A binder for this bacterial chemoreceptor zinc-binding domain-containing protein must recognize a chemically mixed surface. Helices and an adjoining loop present nonpolar side chains among charged ones, along with glycines that leave the backbone exposed. The problem is to cover the nonpolar parts without depriving polar groups of partners as water is displaced.

Target sequence: MLHSEEIKNTIGAHGIWKQRLRRAIESGNGDFTVDKIKVDHQCDFGKWLHSLSSDEKNSPHWHNIQQLHAKFHIEAARLFELATQGKQQEALDAMLIGGDFARLSGQLTMAMVKWKSTIT

The starting design is a three-helix minibinder of 71 residues: SEEEKEAIIDKIQAQIGELNKLYKKYLKLKDPEQKEKVKKELEKLLKKIKERIRENFGEDILSEFEAMVEN

All structures and outcomes here come from computational prediction and assessment of the interface, not from measurement. Each candidate is made from, and compared with, the best design so far, called the template. Changed residues always belong to the binder, and the partners they touch to the target.

## Candidate 1: position 60

Glutamate takes the place of Asp60, a third-helix residue with no steady target contact. The ranking is essentially unchanged, and the template stays. Glu60 reaches the target's Lys8 and forms a salt bridge, but an exposed ion pair may gain little over separately hydrated charges.

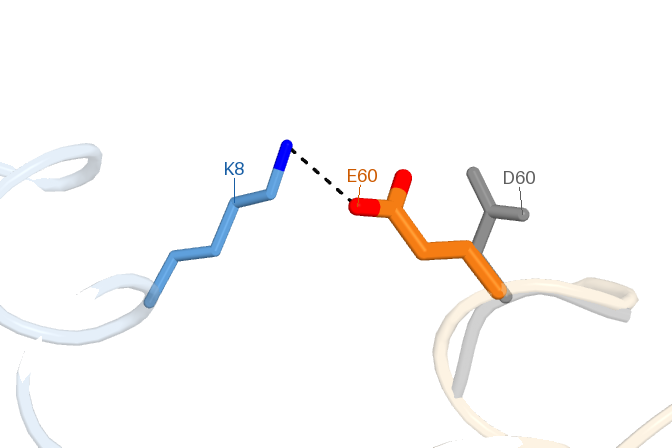
Glutamate in place of Asp60 beside the target's Lys8, with the old side chain gray, the new one orange and target residues blue. Each close-up shows one of several predicted models, with close polar atoms joined by dashes; only those that persist from model to model count as bonds in the text.

## Candidate 2: positions 16 and 23

This candidate has serine in place of Ile16 and leucine in place of Tyr23, both on the first helix. Ile16 lies against Arg103, Gly106 and Gln107, while Tyr23 covers Gly98 and Gly99 and hydrogen-bonds to the Asp93 backbone.

It scores far below the template, and no reliable bound arrangement emerges. Less cover over the target's glycines is a plausible cause, though the changes cannot be separated.

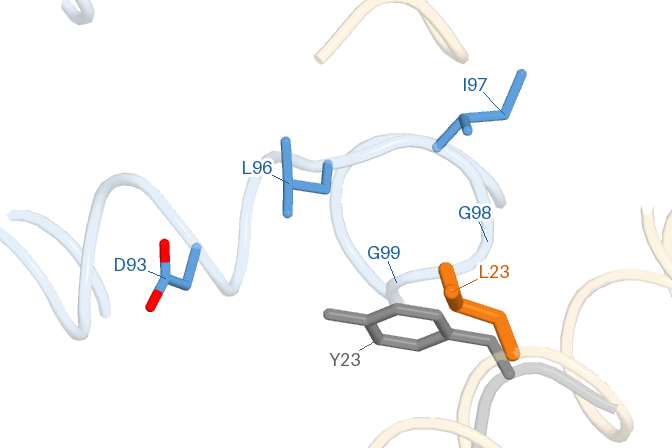
Leucine in place of Tyr23, laid onto the template's pose near the target's Asp93 and residues Leu96 to Gly99.

## Candidate 3: position 64

Phenylalanine goes in place of Glu64, which rests on Ile11 from the third helix. Predicted affinity decreases. The ring touches Lys8, Ile11 and Gly12, while the binder's Gln13 gains Met110 and its Val69 loses Ala102. A rigid ring may be too bulky here to leave the neighboring packing undisturbed.

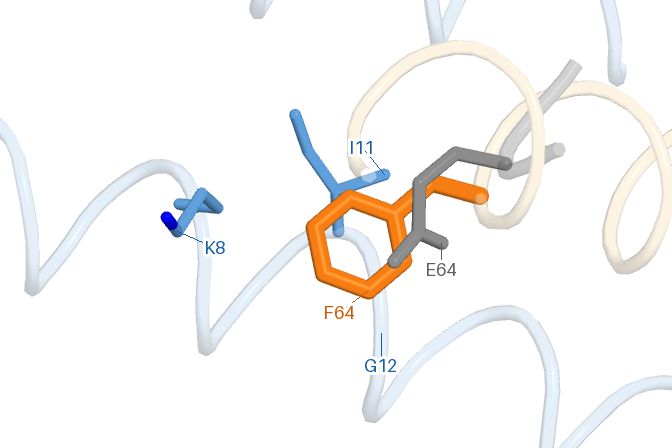
Phenylalanine in place of Glu64, with the target's Lys8, Ile11 and Gly12.

## Candidate 4: positions 2, 24 and 64

The changes are aspartate in place of Glu2, alanine in place of Lys24 and asparagine in place of Glu64. Glu2 grazes Ser117 and Thr118, Lys24 forms a salt bridge with Asp100, and Glu64 touches Ile11.

The candidate scores level with the template and is not kept. Asp2 still brushes Ser117 and Asn64 still meets Ile11, but Ala24 has no steady partner. The lost salt bridge seems dispensable, unless the other changes compensate.

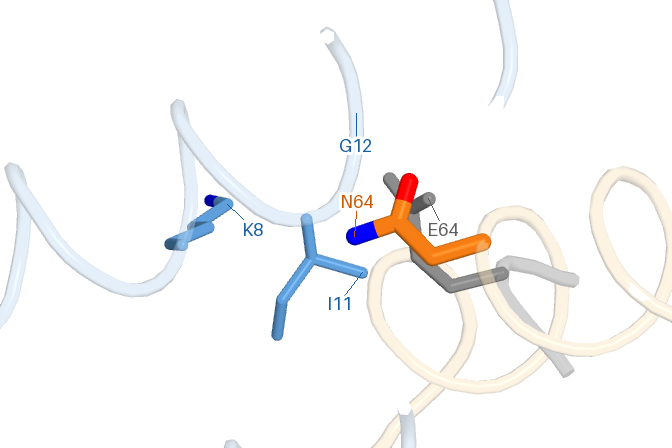
Asparagine in place of Glu64, with the target's Lys8, Ile11 and Gly12.

## Candidate 5: positions 20 and 23

Here glutamine is in place of Asn20 and aspartate in place of Tyr23, the ring over the loop glycines. Asn20, on the first helix, hydrogen-bonds to Asp100, Arg103 and the Gly98 backbone.

The calculation strongly disfavors the pair. Gln20 keeps the bonds to Asp100 and Arg103 but misses Gly98, and Asp23 touches only Gly98. The binder's Leu19, Lys24 and Val69 also lose contacts. The hold on the loop probably loosens, perhaps worsened by a new negative charge near the target's aspartates.

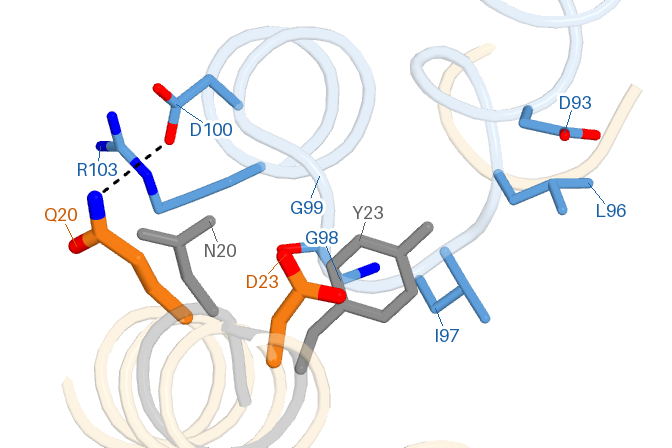
Glutamine in place of Asn20 and aspartate in place of Tyr23, with the target's Asp93, Leu96 to Asp100, and Arg103.

## Candidate 6: positions 9 and 57

Aspartate is introduced in place of Ile9, and isoleucine in place of Phe57. From the first and second helices, both original residues cover Met110 and Val113, and Ile9 also meets Lys114.

The candidate ranks far lower, with no dependable model of the complex. Burying a carboxylate against this nonpolar patch is probably costly, and losing the ring may leave a gap as well.

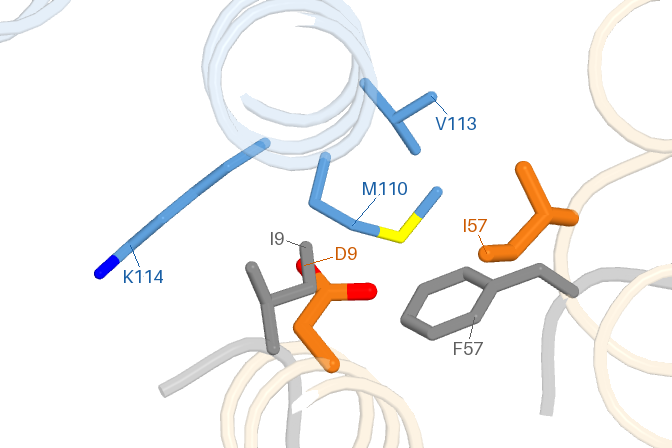
Aspartate in place of Ile9 and isoleucine in place of Phe57, with the target's Met110, Val113 and Lys114.

## Candidate 7: positions 20 and 65

This candidate carries aspartate in place of Asn20, the partner of Gly98, Asp100 and Arg103. It also has methionine in place of Phe65, which lies on Gly106 and Met110 from the third helix.

Predicted affinity decreases sharply. Met65 keeps the old contacts and adds Thr109, but Asp20 loses the hydrogen bonds and sits close to the target's Asp100. The binder's Gln13 and Ile16 also part from Gln107. Repulsion between carboxylates is the likeliest explanation, although methionine may contribute.

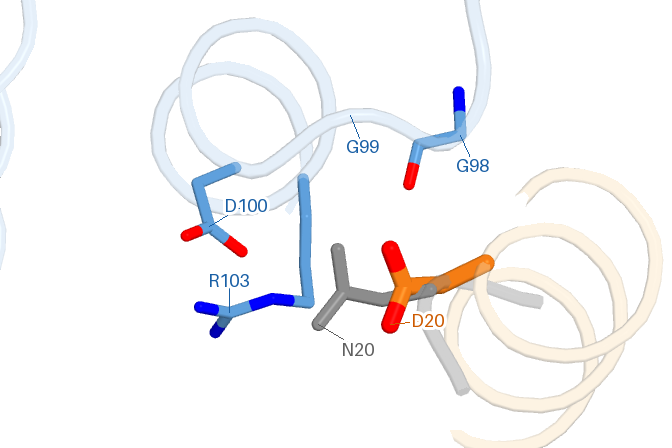
Aspartate in place of Asn20, with the target's Gly98, Gly99, Asp100 and Arg103.

## Candidate 8: positions 16 and 23

Aspartate stands in place of Ile16, which covers Arg103, Gly106 and Gln107, and glutamate in place of Tyr23, which covers Gly98 and Gly99. The result falls far below the template, and the calculation cannot place the binder with confidence. Glycines offer nothing to neutralize a charge, so shedding water from these acids is presumably expensive.

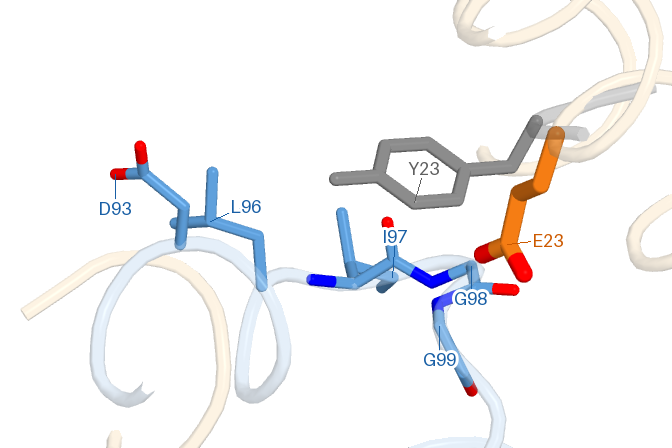
Glutamate in place of Tyr23, laid onto the template's pose near the target's Asp93 and residues Leu96 to Gly99.

## Candidate 9: positions 20 and 23

Serine in place of Asn20 accompanies phenylalanine in place of Tyr23. The original side chains bond to Gly98, Asp100 and Arg103, and to the Asp93 backbone, respectively.

The ranking hardly moves, so the template remains. Ser20 retains the Gly98 bond and rests on Arg103, while Phe23 covers Leu96, Gly98 and Gly99. With candidate 5, this suggests that the ring and the Gly98 bond matter more than the hydrogen bonds given up.

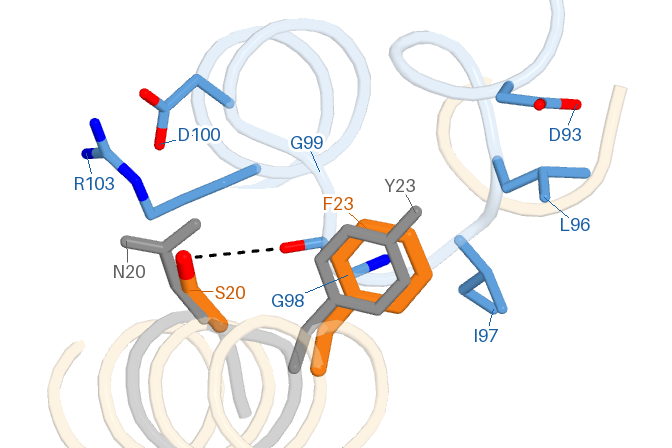
Phenylalanine in place of Tyr23 and serine in place of Asn20, with the target's Asp93, Leu96 to Asp100, and Arg103.

## Candidate 10: position 12

Methionine is tried in place of Ile12, a first-helix residue touching Met110. The calculation disfavors it. Met12 touches the same partner and the binder's Asp60 gains Lys8, so the contacts do not explain the decline. Methionine's greater flexibility is one possible cost.

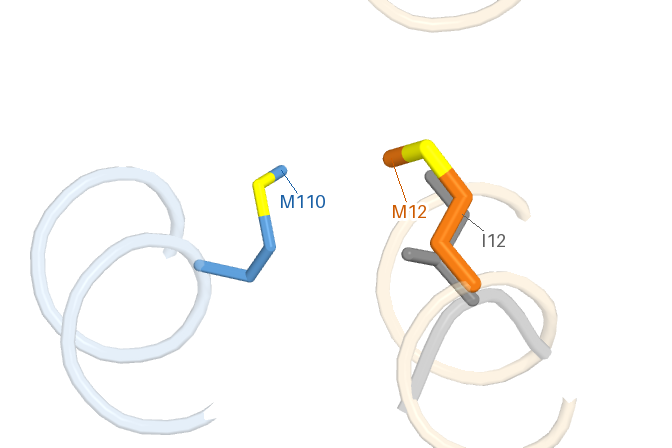
Methionine in place of Ile12, with the target's Met110.

## Candidate 11: position 67

Tryptophan takes the place of Ala67, whose backbone hydrogen-bonds to Lys18 late in the third helix. Predicted affinity holds about steady, and the change is dropped. The indole lies on the target's Gly15 and Gln19, but the Lys18 bond disappears, and the binder's Leu19 and Val69 lose Ile97 and Ala102, respectively. Gains and losses may simply cancel.

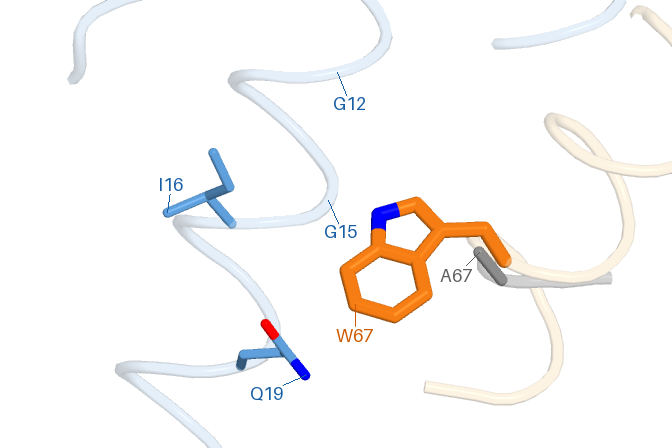
Tryptophan in place of Ala67, with the target's Gly12, Gly15, Ile16 and Gln19.

## Candidate 12: positions 6, 16 and 70

This candidate combines lysine in place of Glu6, threonine in place of Ile16 and isoleucine in place of Glu70. Glu6 meets Lys114, Ile16 covers Gly106 and its neighbors, and Glu70, in the tail, only skims Ile97.

It ranks far lower, and its bound position is uncertain. Lys6 may repel the target's Lys114. Every candidate with a polar residue at 16 has also fared badly, though always alongside other changes.

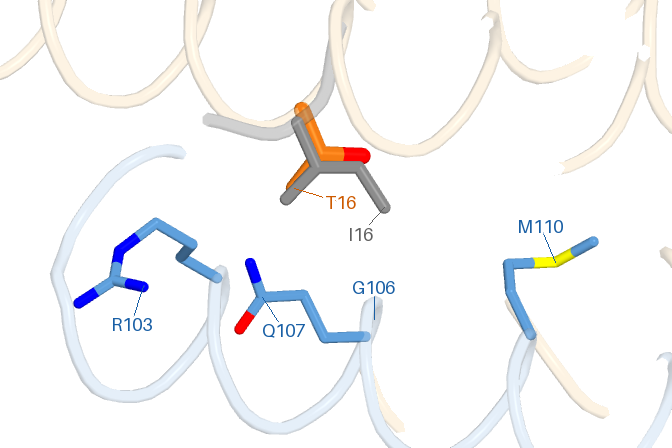
Threonine in place of Ile16, with the target's Arg103, Gly106, Gln107 and Met110.

## Candidate 13: position 46

Tyrosine goes in place of Leu46, which touches Ile97 from the second helix. Predicted affinity increases, and this candidate becomes the template.

Tyr46 keeps the same partner, and the new contacts arise in the binder's tail: the Glu70 backbone bonds to Lys18, and Asn71 rests on Met95 and bonds to its backbone. The larger ring may fill the space beside Ile97 better and help seat the tail.

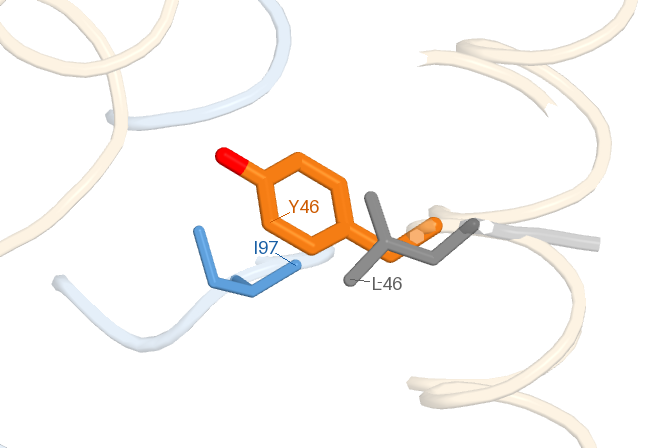
Tyrosine in place of Leu46, with the target's Ile97.

## Candidate 14: positions 23, 65 and 68

The changes are phenylalanine in place of Tyr23, tyrosine in place of Phe65 and asparagine in place of Met68. In the template, Tyr23 covers the loop glycines and bonds to the Asp93 backbone, Phe65 touches Gly106, Thr109 and Met110, and Met68 meets His14 and Ser105.

The candidate scores above the template, and all three changes carry forward. Phe23 trades the Asp93 bond for contact with Leu96, and Tyr65 retains only Gly106. Asn68 stays against His14 and hydrogen-bonds to Thr109, to the Gly15 backbone and, through its own backbone, to Ser105. This network is a plausible source of the gain, but no change is isolated.

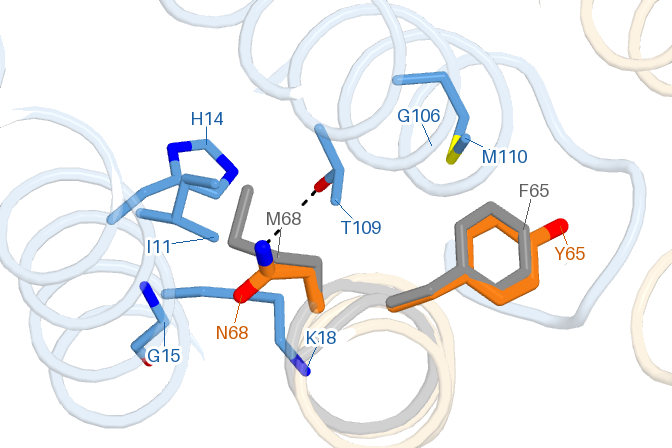
Asparagine in place of Met68 and tyrosine in place of Phe65, with target residues including His14, Gly15, Gly106 and Thr109.

## Candidate 15: position 68

Tyrosine is put in place of Asn68, the partner of His14, Gly15, Ser105 and Thr109. The candidate ranks lower, so asparagine stays. Tyr68 lies against Ile11, His14 and Ser105, bonds to the Ile11 backbone and uses its own backbone to bond to Lys18, but the earlier hydrogen bonds vanish. A compact amide apparently suits the polar groups between these target helices better than a large ring.

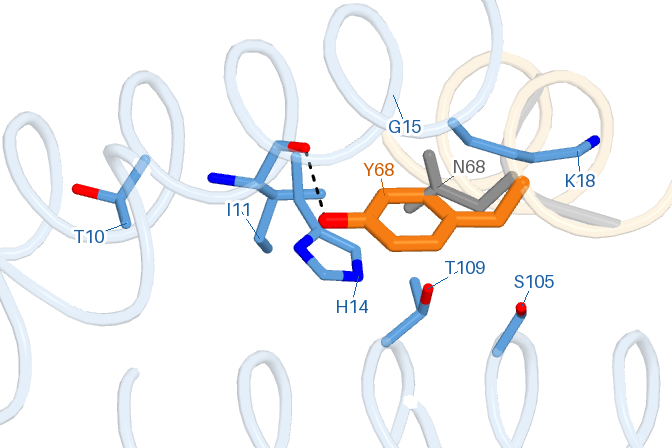
Tyrosine in place of Asn68, with target residues including Ile11, His14, Lys18, Ser105 and Thr109.

## Candidate 16: positions 64 and 65

This candidate has leucine in place of Glu64, which touches Ile11, and phenylalanine in place of Tyr65, which touches Gly106. It is favored by the calculation and becomes the template.

Leu64 gives Ile11 a nonpolar partner less bulky than phenylalanine, and the restored Phe65 regains Thr109 and Met110. The binder's Asn68 adds a bond to the Ile11 backbone, while its Glu70 gains Ile97 and its Val69 loses that contact. Better nonpolar matching probably helps, though either change could be responsible.

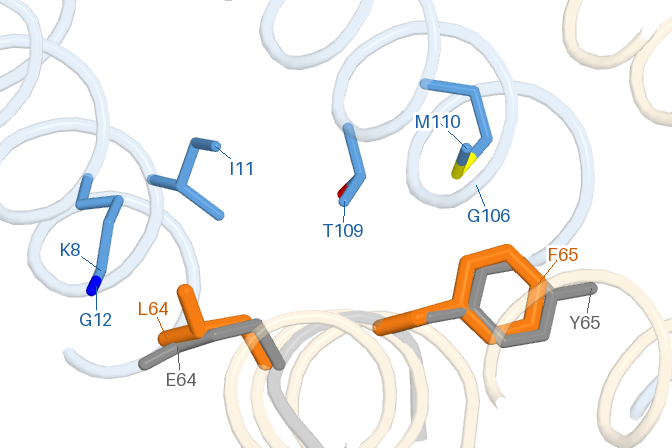
Phenylalanine in place of Tyr65 and leucine in place of Glu64, with target residues including Ile11, Gly106, Thr109 and Met110.

## What the target asks of a binder

The best design is candidate 16, which ranks far above the start and has a confidently predicted interface. Its new residues are Phe23, Tyr46, Leu64 and Asn68.

Final sequence: SEEEKEAIIDKIQAQIGELNKLFKKYLKLKDPEQKEKVKKELEKLYKKIKERIRENFGEDILSLFEANVEN

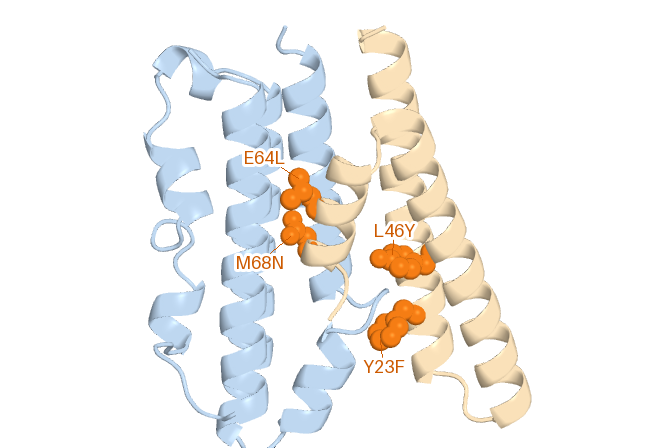
The final complex, with the target pale blue, the binder pale orange and side chains that differ from the start as orange spheres.

The predictions favor nonpolar cover along the target helix running from Arg103 to Val113, supplied by the binder's Ile9, Ile12, Ile16, Phe57 and Phe65. At the target's loop, they favor an aromatic ring at binder position 23 over Gly98 and Gly99, tyrosine at 46 against Ile97, and a small neutral residue at 20 that can bond to the Gly98 backbone. On the third helix, the preferred combination is leucine at 64 against the target's Ile11 and asparagine at 68 between its helices. Exposed salt bridges from positions 24 and 60 appear to matter little.

The calculation disfavors methionine at 12, phenylalanine at 64 and tyrosine at 68, each tested alone. Combined changes also argue against polar residues at 16, acids at 9, 20 or 23, and possibly lysine at 6.